# Mutating a minibinder against DNA polymerase III subunit beta

The target is bacterial DNA polymerase III subunit beta.

Target sequence: MARILERLIDAYQPERIYLFGSKARGDAGPDSDFDLLVVVSDTAPADRQRSRLAYEVLRGTGIAADVLVSTRGAFDSRLHLAASLPATVMREGRLLHAA

Starting binder: SLIPTFKEMAIQRYNDSQETLAELKAEKDEKKYKKMRRTLNESYRAVQGVARKLLREAKKEGEEKLVELVEKFMKSVKEAAEKLVEESKKRQ

In silico complex, binder last:
């Protein structure tokens, strides 16, 4: 986990990184992926707003991680929608990094 | 329900894969083309991963129309990934 986090912080310069999904809930199986949400500034360069950057920086680590990227505005604007991804993350996720 | 969450994940990953595909089609440098193709294959696998999560939830909730749509979507992504393999063989 720490190595993944360091690589994502370096690559995205994020405002936040959340863990969510089965590993955050504590019901993960032994082969479950890490589900991570990287929240970046609304002014971040387009390349740093894309999930594919994560594939590139985590390649070769041997760790299965599903990384999603959201801007701060997109994240905040959906928090009030109970069924949204941001609301799900706040309800059952865990904050791993805050700038 | 996790269906809206997995839909958002699937949409984001699919859109990213489509942007990568457009860039790949326009890329003329062979080294960059090969790297982007590898990245695109990885993104297709990620799309399939979240699609499987969505499919599981749709079946659990009895959403038969959604199950059918997700299955068709997964097939189309698989075919796209197979085309990338075939294109790789042509460029040898």
């Amino acid at each position: 986990m720490a190595r993944i986090l360091e690589r994502l912080i370096d690559a995205y310069q994020p405002e936040r990184i959340y863990l969510f999904g089965s590993k955050a809930r504590g019901d993960a199986g032994p082969d479950s992926d890490f589900d991570l949400l990287v929240v970046v500034s609304d002014t971040a360069p387009a390349d740093r707003q894309r999930s594919r950057l994560a594939y590139e920086v985590l390649r070769g680590t041997g760790i299965a991680a599903d990384v999603l990227v959201s801007t701060r505005g997109a994240f905040d604007s959906r928090l009030h929608l109970a069924a949204s991804l941001p609301a799900t993350v706040m309800r059952e996720g865990r904050l791993l990094h805050a700038a | 329900s996790l269906i809206p969450t997995f839909k958002e994940m699937a949409i984001q990953r699919y859109n990213d894969s489509q942007e990568t595909l457009a860039e790949l089609k326009a890329e003329k440098d062979e080294k960059k083309y090969k790297k982007m193709r590898r990245t695109l294959n990885e993104s297709y696998r990620a799309v399939q991963g979240v699609a499987r999560k969505l499919l599981r939830e749709a079946k659990k909730e009895g959403e038969e129309k959604l199950v059918e749509l997700v299955e068709k979507f997964m097939k189309s992504v698989k075919e796209a990934a197979e085309k990338l393999v075939e294109e790789s063989k042509k460029r040898q």

Every structure and binding effect described here is a computational prediction, not a measurement.

## 1. E to R at position 23

E23, in the binder's first helix, forms salt bridges with the target's R50 and R52. With arginine in its place, the variant ranks far lower, and the starting design remains the incumbent. No reliable model of the complex emerges. The likely cause is repulsion, since the mutation points a positive side chain at positive partners.

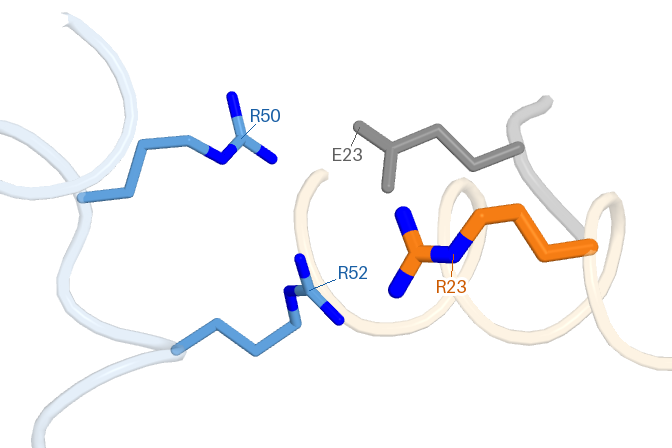
E to R at position 23 near target R50 and R52, with the old side chain in gray, the new one in orange and target residues in blue. The close-ups each come from a single predicted structure, whose polar contacts are dashed; the discussion ignores those that don't recur across predictions.

## 2. K to R at position 53

On the second helix, binder K53 pairs with the target's D35 and D66. Predicted binding is essentially unchanged with arginine, so lysine stays. R53 makes the same salt bridges, which suggests that either positive side chain suits this acidic patch.

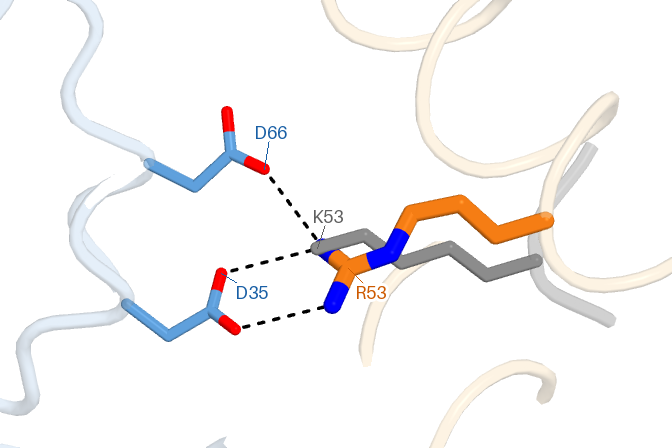
K to R at position 53, with target D35 and D66.

## 3. T to E at position 20

T20, in the binder's first helix, hydrogen bonds to target R50. The glutamate variant underperforms in silico and is dropped. An acid beside arginine looks attractive, but the binder's placement becomes uncertain, leaving no dependable contacts to explain the loss.

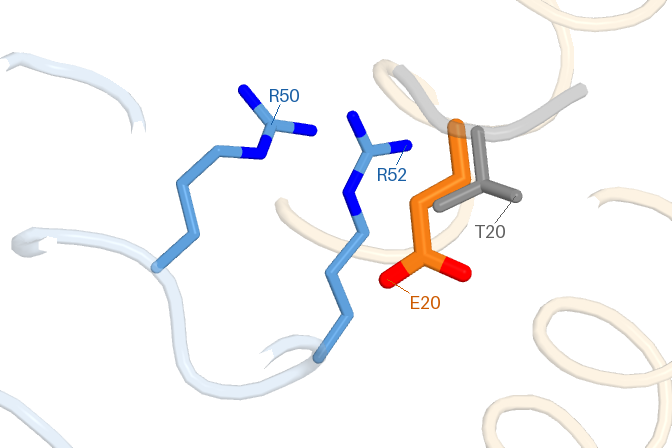
T to E at position 20, beside target R50 and R52.

## 4. D to E at position 16

Binder D16, a helical turn earlier, makes a salt bridge and a backbone hydrogen bond with target R50, and also bonds to the backbone of target R52. Predicted affinity increases with the longer acid, and this variant becomes the incumbent.

E16 rests against target S51 and hydrogen bonds to its side chain and backbone. Elsewhere, binder K35 gains a salt bridge to target E56, while binder E19 and T20 lose polar links to R50. The extra reach probably gives the carboxylate a better fit.

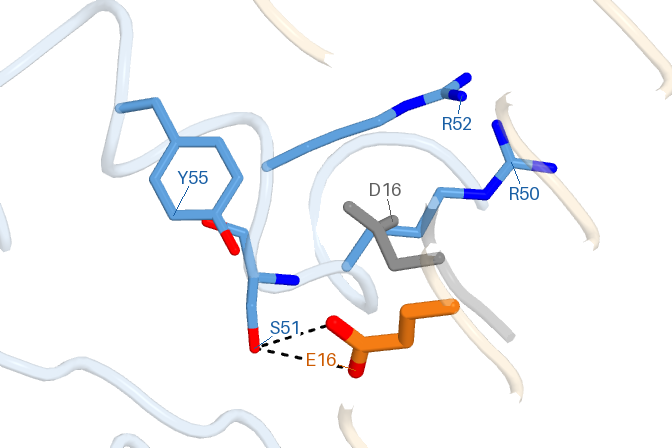
D to E at position 16, among target R50, S51, R52 and Y55.

## 5. T to D at position 20

In the new incumbent, T20 hydrogen bonds to target R52. The aspartate variant ranks about level, and threonine is retained. D20 forms salt bridges with target R50 and R52, but binder K35 loses its bridge to target E56, so the changes may cancel. Since aspartate is tolerated, glutamate's earlier trouble may have been length, although that test used the starting design.

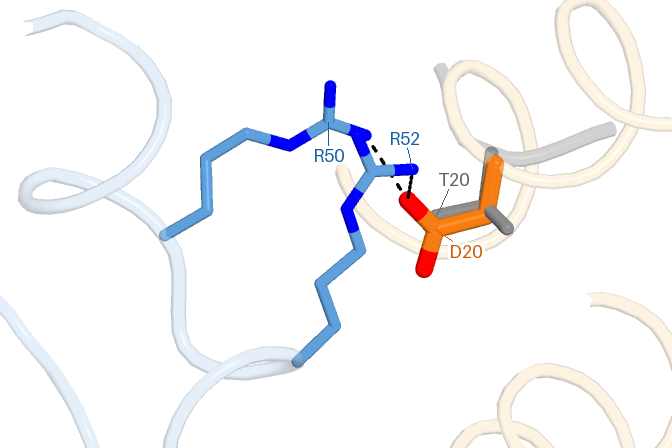
T to D at position 20, with target R50 and R52.

## 6. E to L at position 16

This mutation puts a hydrocarbon where binder E16 hydrogen bonds to target S51. Predicted binding is sharply reduced, and E16 stays. The variant cannot be placed on the target with confidence. Leucine's side chain has neither charge nor hydrogen bonding groups, which probably makes it a poor match for this polar site.

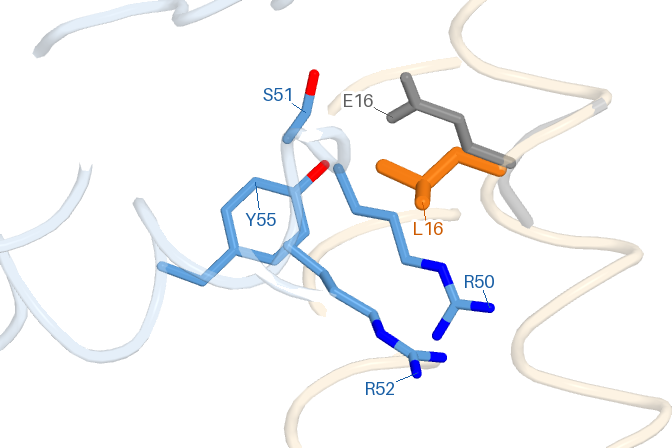
E to L at position 16, with the variant overlaid on the earlier design's pose near target R50, S51, R52 and Y55.

## 7. T to V at position 5

Near the start of the first helix, binder T5 touches target T88 and hydrogen bonds to it. Valine, which swaps the hydroxyl for a methyl, outperforms it in silico and joins E16 in the incumbent.

V5 still sits against T88, and binder E19 regains its salt bridge to target R50. Nonpolar contact seems to be worth more here than the hydrogen bond, perhaps because a hydroxyl is costly to remove from water.

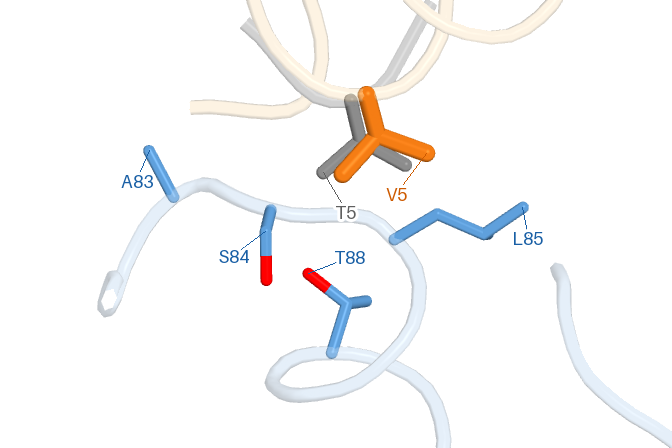
T to V at position 5, near target A83, S84, L85 and T88.

## 8. E to Q at position 16

Glutamine keeps the length that lets binder E16 reach target S51, but carries no charge. The result is a far poorer predicted binder, and it is set aside. Its bound arrangement is unresolved. An amide can still hydrogen bond, so the loss suggests that negative charge matters, plausibly because target R50 and R52 flank the site.

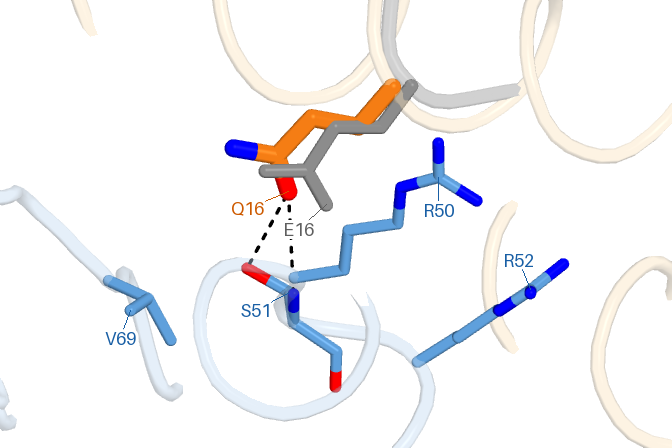
E to Q at position 16, with target R50, S51, R52 and V69.

## 9. E to R at position 8

E8, in the binder's first helix, forms a salt bridge with target R78, lies against target S84 and L85, and hydrogen bonds to the L85 backbone. Predicted affinity decreases steeply with arginine, so E8 is kept. The modelled complex is too uncertain to interpret, but arginine would be expected to repel R78 and could not replace glutamate as a hydrogen bond acceptor.

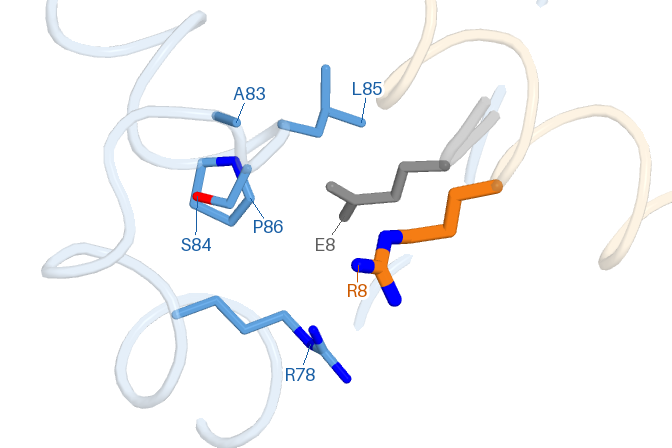
E to R at position 8, among target R78, A83, S84, L85 and P86.

## 10. E to N at position 23

Here a shorter, neutral amide replaces binder E23, the salt bridge partner of target R50 and R52. The variant ranks far below the incumbent and is discarded. N23 only grazes R52, and although binder E19 picks up a bridge to that arginine, it apparently cannot compensate. Together with the arginine variant, this suggests that position 23 needs to attract its partners, and that merely avoiding repulsion is not enough.

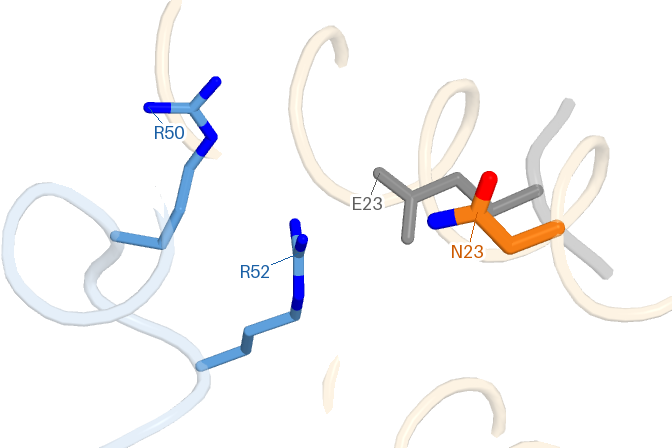
E to N at position 23, beside target R50 and R52.

## 11. E to D at position 16

This mutation shortens binder E16, which contacts target S51, back to the starting residue, now with V5 present. It underperforms by a wide margin in silico, and the incumbent holds. D16 recovers its original links to target R50 and R52 but gives up S51. Taken with leucine and glutamine, the result implies that this site favors glutamate's charge and length together.

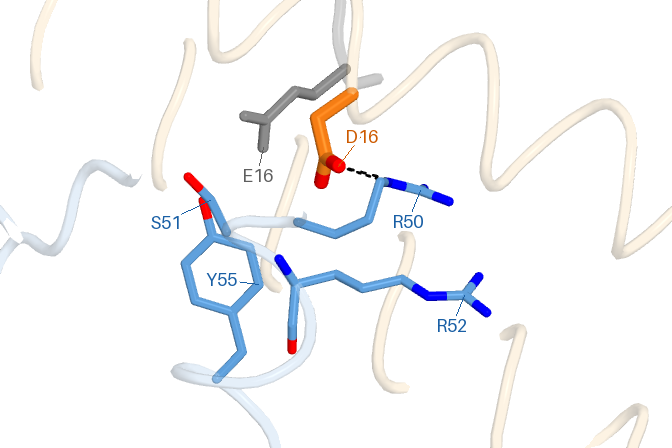
E to D at position 16, with target R50, S51, R52 and Y55.

## 12. T to I at position 39

T39, in the binder's second helix, leans on target R52. Predicted binding is improved with isoleucine, which is carried forward alongside V5 and E16.

I39 contacts target E56 as well as R52. Binder K35 and R38 also engage E56, the latter through a salt bridge, while binder E42 loses its bridge to target R59. The larger nonpolar side chain probably covers more of the carbon stems of R52 and E56, a reminder that charged residues offer hydrophobic surface too.

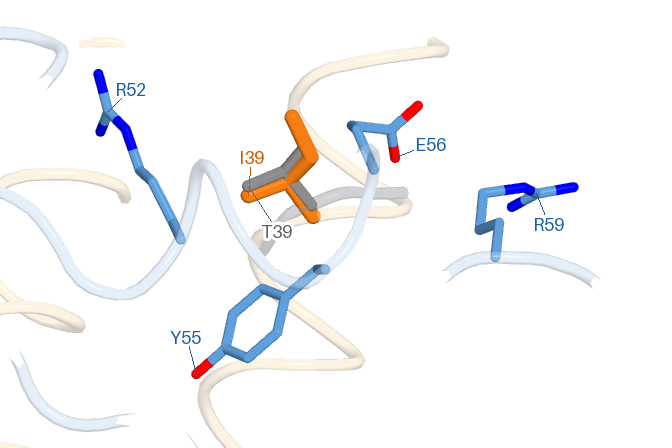
T to I at position 39, near target R52, Y55, E56 and R59.

## 13. L to Q at position 2

At the tip of the first helix, binder L2 makes only glancing contact with target R25. Glutamine leaves predicted affinity about where it was, so leucine remains. Q2 brushes R25 just as lightly, suggesting that this peripheral position contributes little.

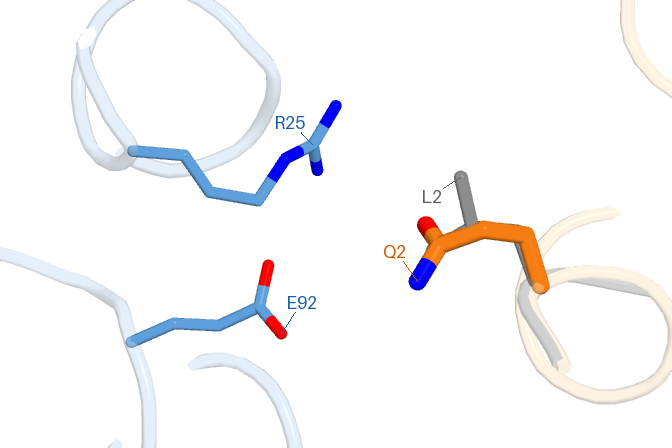
L to Q at position 2, with target R25 and E92.

## 14. R to H at position 13

R13, midway along the binder's first helix, forms a salt bridge with target D66, hydrogen bonds to the backbone of target V67 and touches target L68. The histidine variant ranks higher and takes over as the incumbent.

H13 keeps the L68 contact and hydrogen bonds to D66. Nearby, binder E16 loses its bond to the side chain of target S51, but gains contact with target R50 and a bond to the R52 backbone. Binder S43 returns to target Y55. A more compact residue may let its neighbors settle better, though the contacts alone do not establish why.

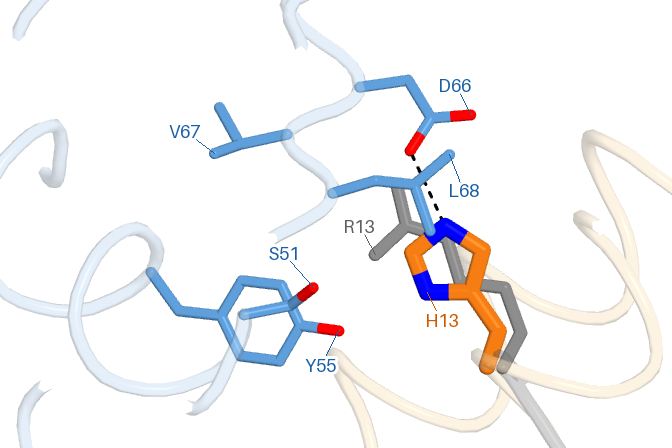
R to H at position 13, among target S51, Y55, D66, V67 and L68.

## 15. M to L at position 9

Binder M9 extends from the first helix into a hydrophobic patch formed by target F20, L68 and L85. Leucine makes a poorer predicted binder and is not adopted. L9 touches the same residues, so the local contacts offer no clear explanation, although binder K53 loses a salt bridge to target D33. Flexible, unbranched methionine may simply fit the patch more closely.

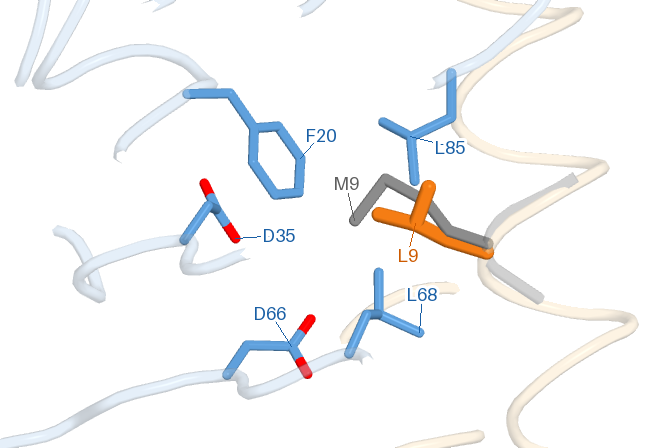
M to L at position 9, with target F20, D35, D66, L68 and L85.

## 16. S to E at position 43

S43, in the binder's second helix, lies against target Y55. Glutamate performs about equally in silico, leaving the incumbent in place. E43 also touches Y55 but finds no salt bridge, and some contacts elsewhere are lost, including that of binder I39 with target E56. The added charge appears to have little to offer here.

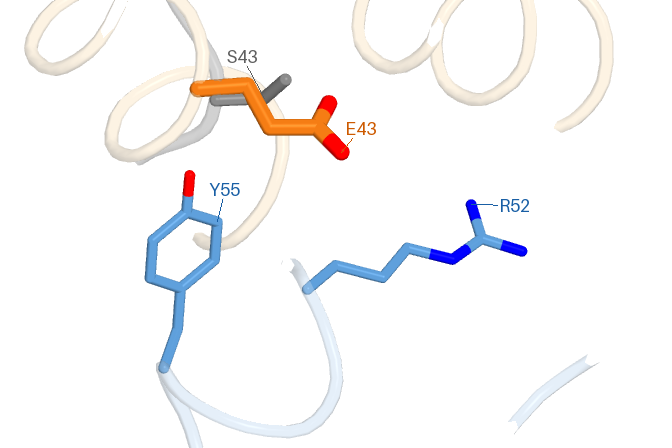
S to E at position 43, beside target R52 and Y55.

## What the predictions favor

The best design is variant 14, which ranks far higher than the start and has a confidently predicted interface. It carries T to V at position 5, R to H at position 13, D to E at position 16 and T to I at position 39.

Final binder: SLIPVFKEMAIQHYNESQETLAELKAEKDEKKYKKMRRILNESYRAVQGVARKLLREAKKEGEEKLVELVEKFMKSVKEAAEKLVEESKKRQ

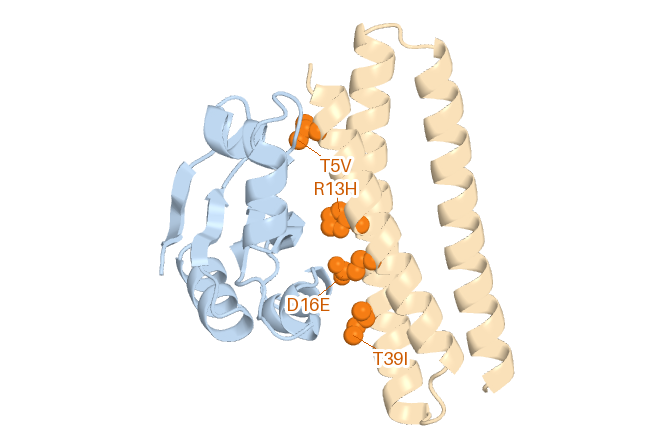
The whole final complex, with the target in pale blue, the binder in pale orange and side chains that differ from the start as orange spheres.

Above all, the predictions favor glutamates along the binder's first helix: E8 facing target R78 and the L85 backbone, E16 against the target stretch from R50 to R52, and E23 pairing with target R50 and R52. Every replacement tried for these glutamates greatly reduces predicted binding.

Nonpolar contacts support them. The preferred residues are valine at position 5 against target T88, methionine at 9 on target F20, L68 and L85, and isoleucine at 39 across target R52 and E56. Histidine is favored over arginine at 13, beside target D66 and L68, while lysine or arginine at 53 serves the acidic patch around target D35. Binder positions 2 and 43 tolerate the mutations tried.

The changes to avoid, by these predictions, are positive charge at binder positions 8 and 23, neutral residues at 16 and 23, and leucine at 9. Length also needs care even when the charge looks suitable: aspartate appears too short at 16, and glutamate may be too long at 20.